The target was the VRR-NUC domain-containing protein from Methanobacterium.

Target sequence: MTGRNQYKTLDQWWKIDDEQLKTPEHDELLIWLLKKENLKKIITAKDPEALNWDWKNVKIHAEEYIIAENGYRVGAPDIIFSIPRHPTNECETNHSNKNISPSCGSDHKYNPHEHYQHYSRYFIEIKPEITNFGSTLRQLKLYISYGYEGKAYLLTEDQRYKEEFETQGIKVIYPPKIQSNL

Starting minibinder sequence: MIVIVLPEELGLDPESAAGIAIIADDLPEGRQRFRLIRYRAATDEERREAFRAALERLEERAR

Backbone model:
Amino acid sequence: MTGRNQYKTLDQWWKIDDEQLKTPEHDELLIWLLKKENLKKIITAKDPEALNWDWKNVKIHAEEYIIAENGYRVGAPDIIFSIPRHPTNECETNHSNKNISPSCGSDHKYNPHEHYQHYSRYFIEIKPEITNFGSTLRQLKLYISYGYEGKAYLLTEDQRYKEEFETQGIKVIYPPKIQSNL
Amino acid sequence: MIVIVLPEELGLDPESAAGIAIIADDLPEGRQRFRLIRYRAATDEERREAFRAALERLEERAR
């Protein structure tokens, strides 16, 4: 008897319908990105400044809901990842002057006697083909409006609309070729 | 044959996959194809119906 089936509840896969199932290509890319090393590789290739992020402590979640302040579920990007941030010396100086400034690029309550772990959140949507640019753009802009300005990635083989997405603040990445080996 | 794959078997952090179930479908030549089943908010009745339907699909594929 393997422990594999014993640790899964049937509730975890009870939602089988066409909208819950994507292509194997989509799903294998998503699984590949759930590994820190792979995620770092594609993000830093697009944004070289990300090389200095705390990838050791990144948190990665598949299909996590974006929740509005009123509790409404907005949608679930394929991946949300959170990069921990620490206050810099410059950030601490700004906060001690009572000027609560977002100069550190983080939203946090300043307290000079406490050290807070702060996070920057990003999302990735995987769309191997863009069949409807307008609806795709509306979906991504909706997600962005919930705190992901400048933090949205679109992973797609369909590069026809790259410049249009990027002028709207969506960073477009061509997916890597991955092996389907086990 | 369809089997449930634990995230740890693929080297994943279980918390990263808390919102999904991973299944593998065996293909000819010993290859496997992975699929994701995505959780969505649902009532208890909707969950029971989806659960029954999933069992029916698994049993149908096992024939």
């Amino acid at each position: 008897m393997t422990g594999r089936n014993q640790y899964k509840t049937l509730d975890q896969w009870w939602k089988i319908d066409d909208e819950q199932l994507k292509t194997p290509e989509h799903d294998e890319l998503l699984i590949w990105l759930l590994k820190k090393e792979n995620l770092k590789k594609i993000i830093t290739a697009k944004d070289p400044e990300a090389l200095n992020w705390d990838w050791k402590n990144v948190k990665i979640h598949a299909e996590e809901y974006i929740i509005a302040e009123n509790g409404y579920r907005v949608g679930a990007p394929d991946i949300i990842f959170s990069i921990p941030r620490h206050p810099t010396n410059e950030c601490e100086t700004n906060h001690s002057n009572k000027n609560i400034s977002p100069s550190c690029g983080s939203d946090h309550k300043y307290n000079p006697h406490e050290h807070y772990q702060h996070y920057s959140r990003y999302f990735i949507e995987i769309k191997p083909e863009i069949t409807n640019f307008g609806s795709t753009l509306r979906q991504l802009k909706l997600y962005i409006s919930y705190g992901y300005e400048g933090k949205a990635y679109l992973l797609t083989e369909d590069q026809r609309y790259k410049e249009e997405f990027e002028t709207q603040g969506i960073k477009v990445i061509y997916p890597p070729k991955i092996q389907s080996n086990l | 044959m369809i089997v449930i794959v634990l995230p740890e078997e693929l080297g994943l952090d279980p918390e990263s996959a808390a919102g999904i179930a991973i299944i593998a479908d065996d293909l000819p030549e010993g290859r496997q194809r992975f699929r994701l089943i995505r959780y969505r908010a649902a009532t208890d009745e909707e969950r029971r119906e989806a659960f029954r339907a999933a069992l029916e699909r698994l049993e149908e594929r096992a024939r």

All structures and binding effects described here are model predictions, and experiments might show otherwise.

## Round 1: R31T/A41D

When R31T/A41D was applied to the binder, predicted binding went up. Loop residue A41 had only grazed target Y65 and R73, whereas D41 hydrogen-bonded to Y65. Position 31, in strand 3, had no lasting contact before or after. The new bond may have helped, although the pose also shifted and neither mutation was tested alone. This variant became the baseline.

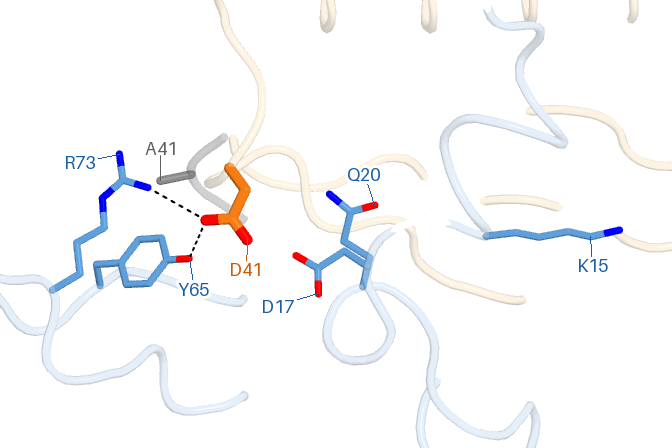
A41D, with the old side chain in gray, the new one in orange, and target residues including Q20, Y65 and R73 in blue. In every panel, a dashed line is a polar contact in that particular model; a bond that most other predictions lack is treated as absent in the text.

## Round 2: S16D/F34V

For the S16D/F34V variant, the computed strength of binding shrank sharply, and the baseline was kept. Loop residue S16 had hydrogen-bonded to the backbone of target I60 and A62, while F34 in strand 3 rested against target I31 and made a backbone hydrogen bond to target E28. The variant could not be placed reliably. Aspartate may be unwelcome beside backbone carbonyls, and valine may be too short to cover I31.

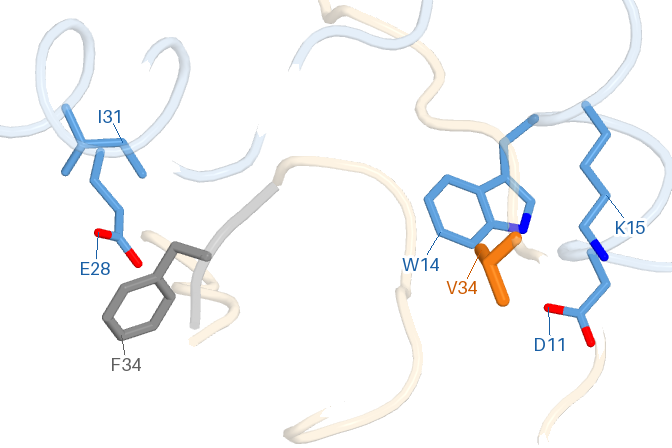
F34V, overlaid on the baseline pose, with target residues including E28 and I31.

## Round 3: R35L/L36F

For R35L/L36F, predicted affinity fell far below the baseline. In strand 3, R35 had formed a salt bridge with target D27, bonded to the K22 backbone and lain against W14 and P24. Binder L36 had fitted against target D27, L30 and I31. No dependable pose emerged, so loss of the charge pair and crowding by phenylalanine remained possibilities only.

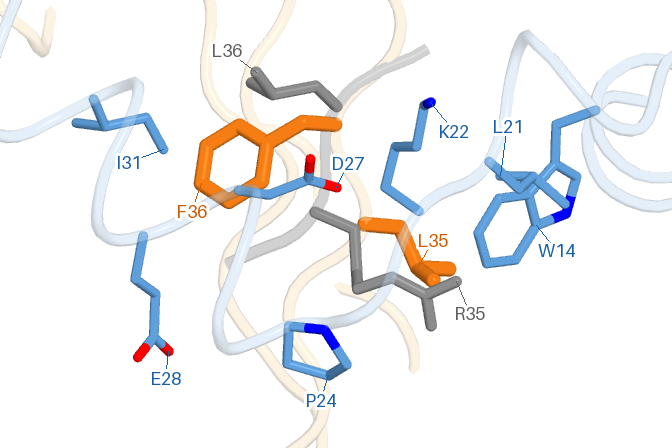
R35L and L36F, overlaid on the baseline pose, near target K22, P24, D27 and I31.

## Round 4: I22L/P28G

Following I22L/P28G, the modelled complex was much less stable, and its geometry was uncertain. I22 in strand 2 had only brushed target I31, and loop residue P28 had no persistent partner, so the contacts did not explain the result. Exchanging rigid proline for flexible glycine might have loosened the binder's own fold.

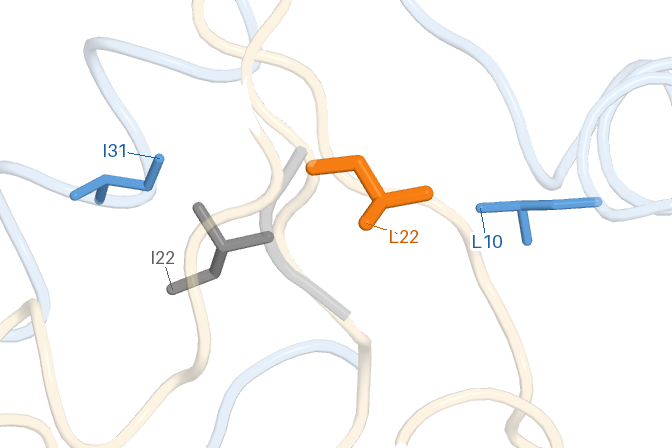
I22L, superimposed on the baseline pose, with target L10 and I31.

## Round 5: R33K/L36M

Once the binder acquired R33K/L36M, the complex was predicted to be far less stable, with no trustworthy pose. R33 in strand 3 had lain against target P24 and formed salt bridges with E25 and E28. Lysine keeps the charge but may span two carboxylates less well, while flexible methionine may fit target L30 and I31 less snugly than leucine. The two effects could not be separated.

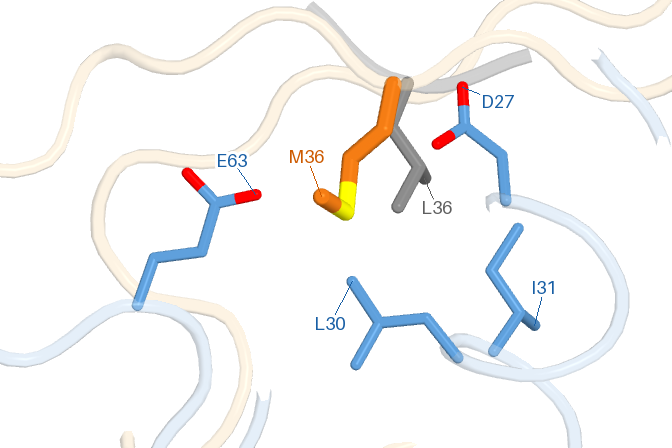
L36M with target D27, L30, I31 and E63.

## Round 6: R40V/E46F

According to the model, binding after R40V/E46F moved steeply downward. Loop residue R40 had hydrogen-bonded to the backbone of target E63 and leaned on Y65, whereas E46 in helix 1 scarcely reached target W13. The new contacts could not be assigned. Valine lacks arginine's reach and side-chain donors, a plausible cost, though the phenylalanine may also have contributed.

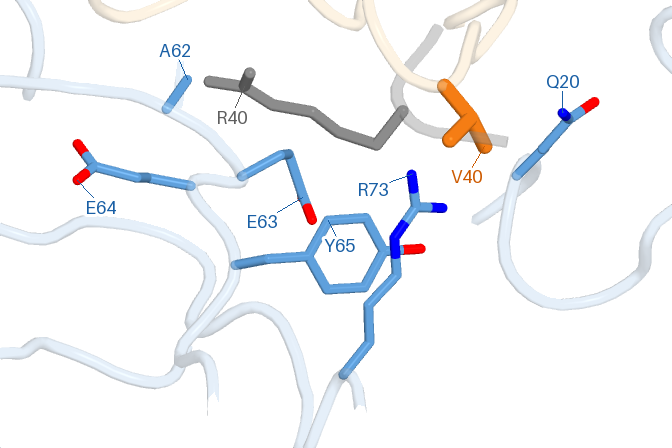
R40V, overlaid on the baseline pose, near target E63, E64 and Y65.

## Round 7: I37L

When I37L was applied, predicted binding went down. I37 in strand 3 had contacted target W13 and W14; leucine kept W13 but exchanged W14 for I16 and L21. Moving the side-chain branch preserved hydrophobicity, so shape probably mattered, at least in this baseline, which was retained.

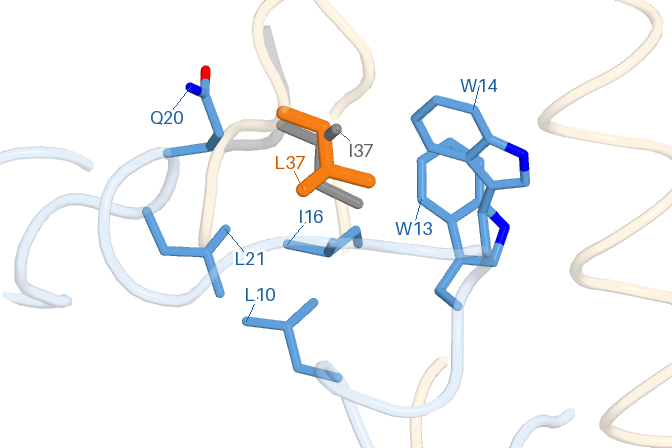
I37L among target W13, W14, I16 and L21.

## Round 8: F34M/R35D

For the F34M/R35D variant, modelled binding weakened greatly, and no reliable arrangement was found. Methionine removed the aromatic ring that had covered target I31, and aspartate reversed the charge that had paired with target D27. Repulsion from D27 was a reasonable explanation, but as in round 3, binder R35 had not been changed alone.

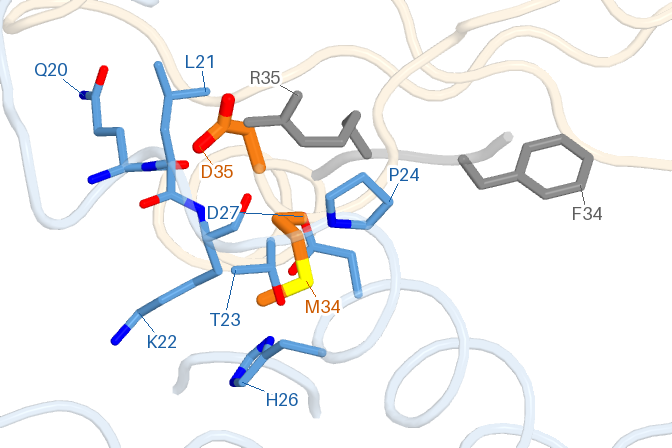
F34M and R35D, superimposed on the baseline pose, near target K22, P24 and D27.

## Round 9: R33Y

For R33Y, computed affinity fell steeply relative to the baseline. Tyrosine could in principle still lie against target P24, but it cannot reproduce arginine's salt bridges to target E25 and E28. Although the variant's pose was unresolved, this single mutation suggested that the acidic patch favors a positive partner.

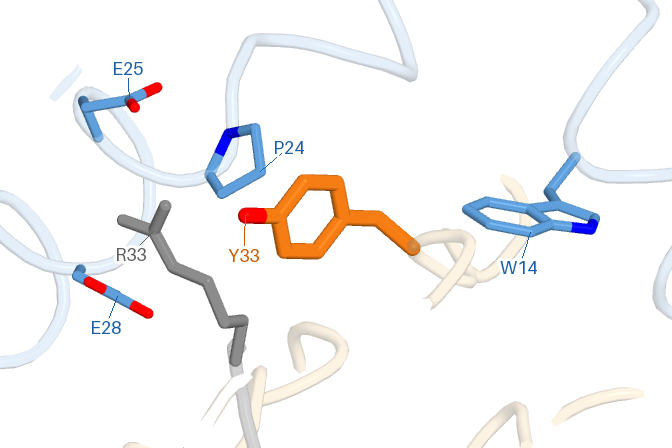
R33Y, overlaid on the baseline pose, with target W14, P24, E25 and E28.

## Round 10: I37L/D41S

Following I37L/D41S, the predicted complex was less stable. The mutations altered both the residue lying on target W13 and W14 and the one bonded to target Y65, and the resulting contacts were uncertain. Because I37L alone had already been unfavorable on this baseline, no separate cost could be assigned to the shorter, neutral serine.

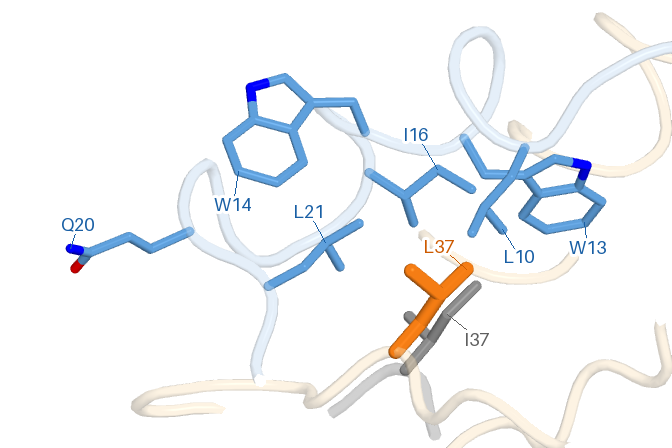
I37L with target residues including L10, W13, W14 and I16.

## Round 11: E15Q

With E15Q in the binder, the complex was expected to be much less stable. Loop residue E15 had made only glancing contact with target H61, and the variant lacked a well-defined pose. The contacts did not account for so large an effect, although glutamine's similar size pointed to a role for the negative charge.

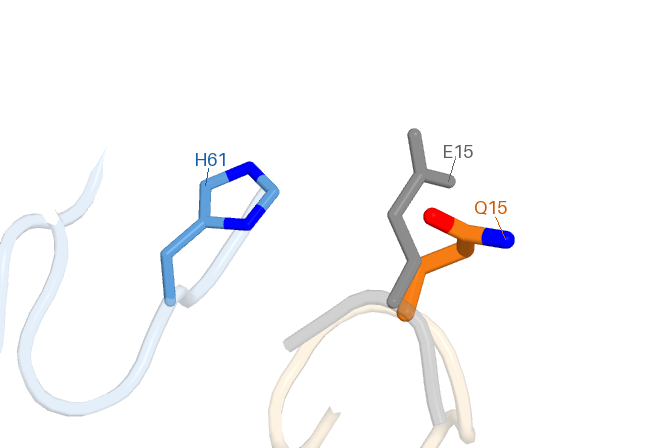
E15Q beside target H61.

## Round 12: S16W

In the model, binding after S16W moved far below the baseline. Serine had held its loop close to the target backbone through hydrogen bonds with I60 and A62. Tryptophan removed the hydroxyl and added a bulky ring, and the binder could no longer be positioned with confidence. The site appeared to need a small polar residue, consistent with round 2.

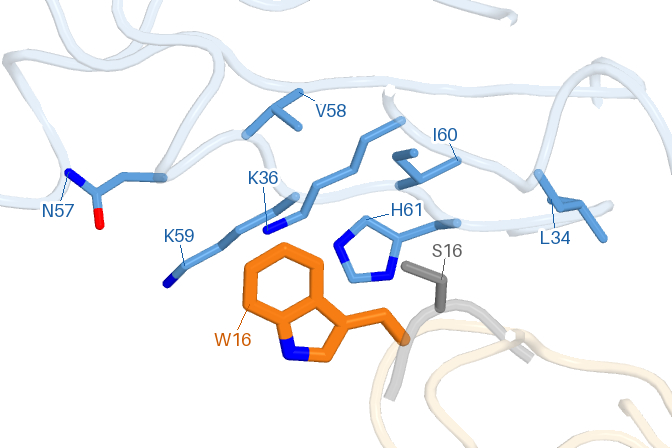
S16W near target K59, I60 and H61.

## Round 13: E46Q

When E46Q was applied, predicted binding went up markedly. In helix 1, E46 had merely skimmed target W13, whereas Q46 hydrogen-bonded to the backbone of target W14. Binder F34 also gained contact with target L182. Unlike a carboxylate, an amide can donate a hydrogen bond to a backbone carbonyl, which probably underlay the gain. The mutation was carried into the baseline.

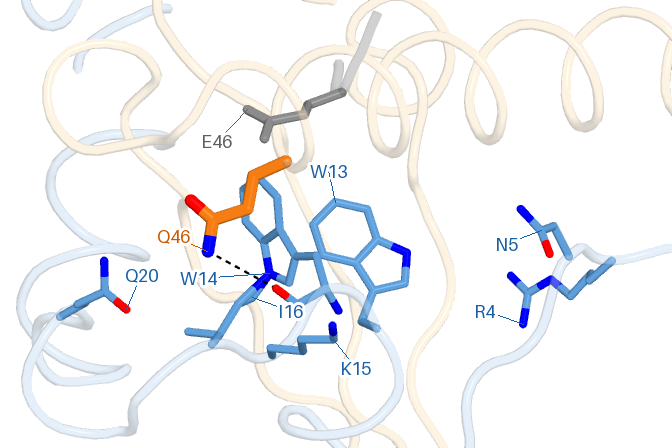
E46Q with target residues including W13, W14, K15 and Q20.

## Round 14: A21K/A53G

For A21K/A53G, the computed strength of binding dropped heavily, leaving no credible pose. A21 in strand 2 had no stable target contact, and A53 in helix 1 only just reached target N5 and W13, so the interface offered little explanation. A long, charged lysine or a helix-weakening glycine may have disturbed the binder's fold.

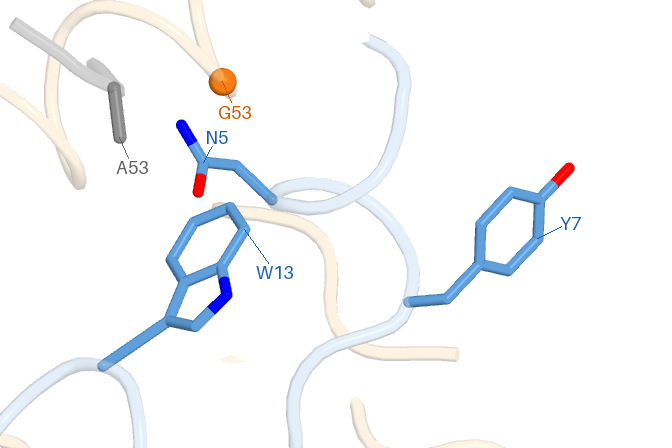
A53G with target N5, Y7 and W13.

## Round 15: S16Q/Q46E

For S16Q/Q46E, predicted affinity fell far beneath the baseline, and the binder's placement was doubtful. Q46E undid the favorable mutation of round 13, removing the amide bonded to target W14. S16Q put a longer side chain where serine had bonded to target I60. The reversal probably cost binding by itself, leaving the share of S16Q unknown.

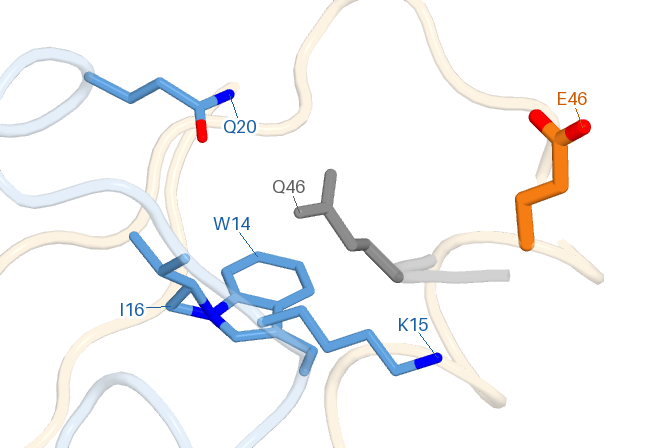
Q46E, superimposed on the baseline pose, with target W14, K15, I16 and Q20.

## Round 16: V3R/I37L

Following V3R/I37L, the modelled complex was more stable, and the variant became the baseline. V3 in strand 1 had grazed target N5, whereas R3 had no steady partner. I37 had contacted target W13, W14 and I16, while L37 kept only W14. Elsewhere, binder Q46 gained a hydrogen bond to target Q20, and binder E49 settled against target W14.

Since I37L had been unfavorable in round 7, either R3 outweighed its cost or the surroundings, now including Q46, suited leucine better. The new helix contacts may have supplied the gain, but neither mutation could be credited alone.

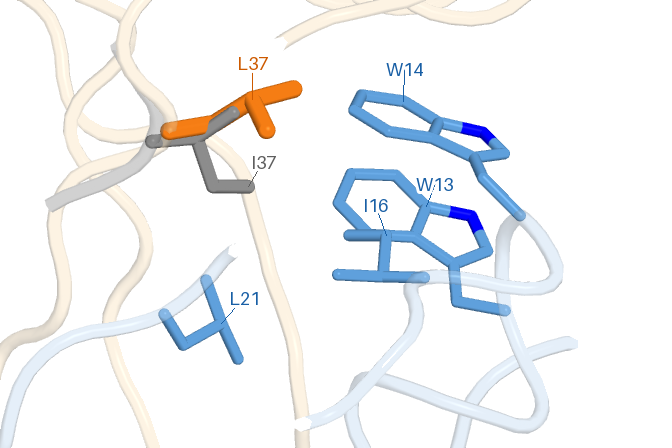
I37L with target W13, W14, I16 and L21.

## Round 17: L12Y/E15S

Once the binder acquired L12Y/E15S, the complex was predicted to be far less stable. Loop residue L12 had nestled against target L34 and K35, and binder E15 by now lay against target H61 with a backbone hydrogen bond to it. The new geometry was indeterminate. Tyrosine may have been too bulky, and serine removed the same charge as in round 11.

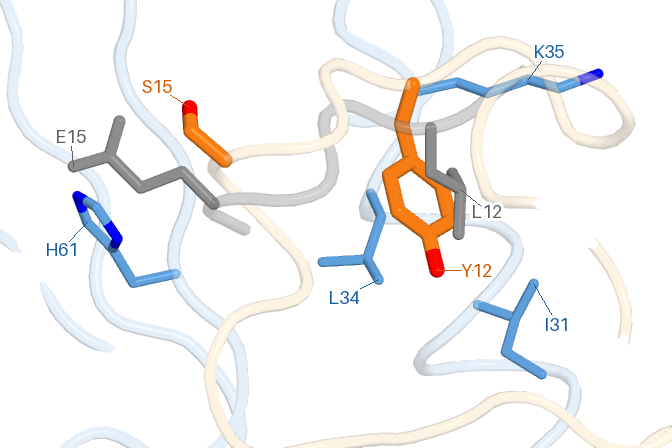
L12Y and E15S with target I31, L34, K35 and H61.

## Round 18: I4Y/L36A

According to the model, binding after I4Y/L36A moved downward. I4 in strand 1 had contacted target W13 and W14, but Y4 held neither. A36 kept the backbone hydrogen bond to target D27 and contact with I31 but no longer reached L30. The pose shifted: binder L37 gained target W13, while binder E15 lost its bond to target H61, and binder R33 lost target P24 and E25. Poorer hydrophobic fit at either mutated site may have displaced the binder.

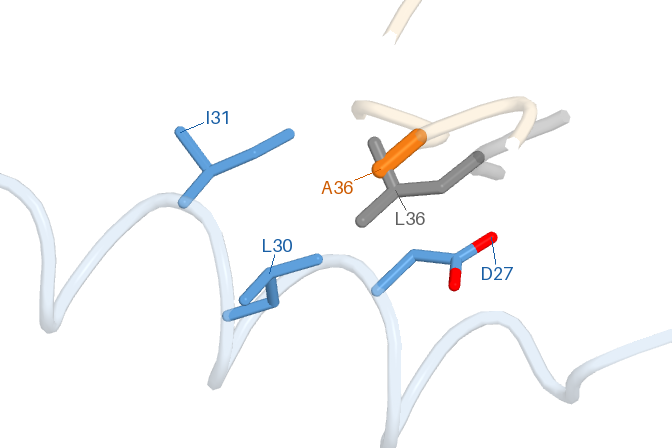
L36A with target D27, L30 and I31.

## The resulting design

The best design overall was that of round 16, which carried V3R/R31T/I37L/A41D/E46Q and was predicted to bind far better than the start, with a confidently modelled interface.

Final sequence: MIRIVLPEELGLDPESAAGIAIIADDLPEGTQRFRLLRYRDATDEQRREAFRAALERLEERAR

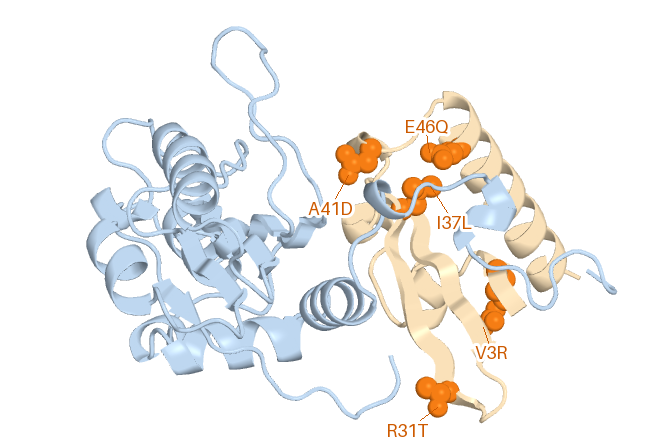
The whole final complex, with the target in pale blue, the binder in pale orange and side chains that differ from the start as orange spheres.

## What the target favors

The predictions favored a binder whose strand 3 met the target's acidic helix with arginines and hydrophobic residues. Binder R33 paired with target E25 and E28, R35 bonded to the target K22 backbone, and F34 and L36 covered target I31. Binder R38, never varied, paired with target D27 and E63, and binder R40 also engaged E63. Of these positions, only 33 was tested alone.

On one flank, binder I2, I4, I23, L37 and helix 1 gathered around target W13 and W14. Position 46 favored a neutral amide over an acid, while the choice of isoleucine or leucine at 37 appeared to depend on context. On the other flank, the predictions favored a small serine at binder position 16, against the target backbone, and glutamate at 15.

The clearest changes to avoid were bulk at binder position 16 and loss of charge at 15 or 33. Paired mutations also argued, less directly, against replacing binder R35 or R40, reshaping the hydrophobic residues at 4, 12, 34 and 36, or placing glycine at 28 or 53.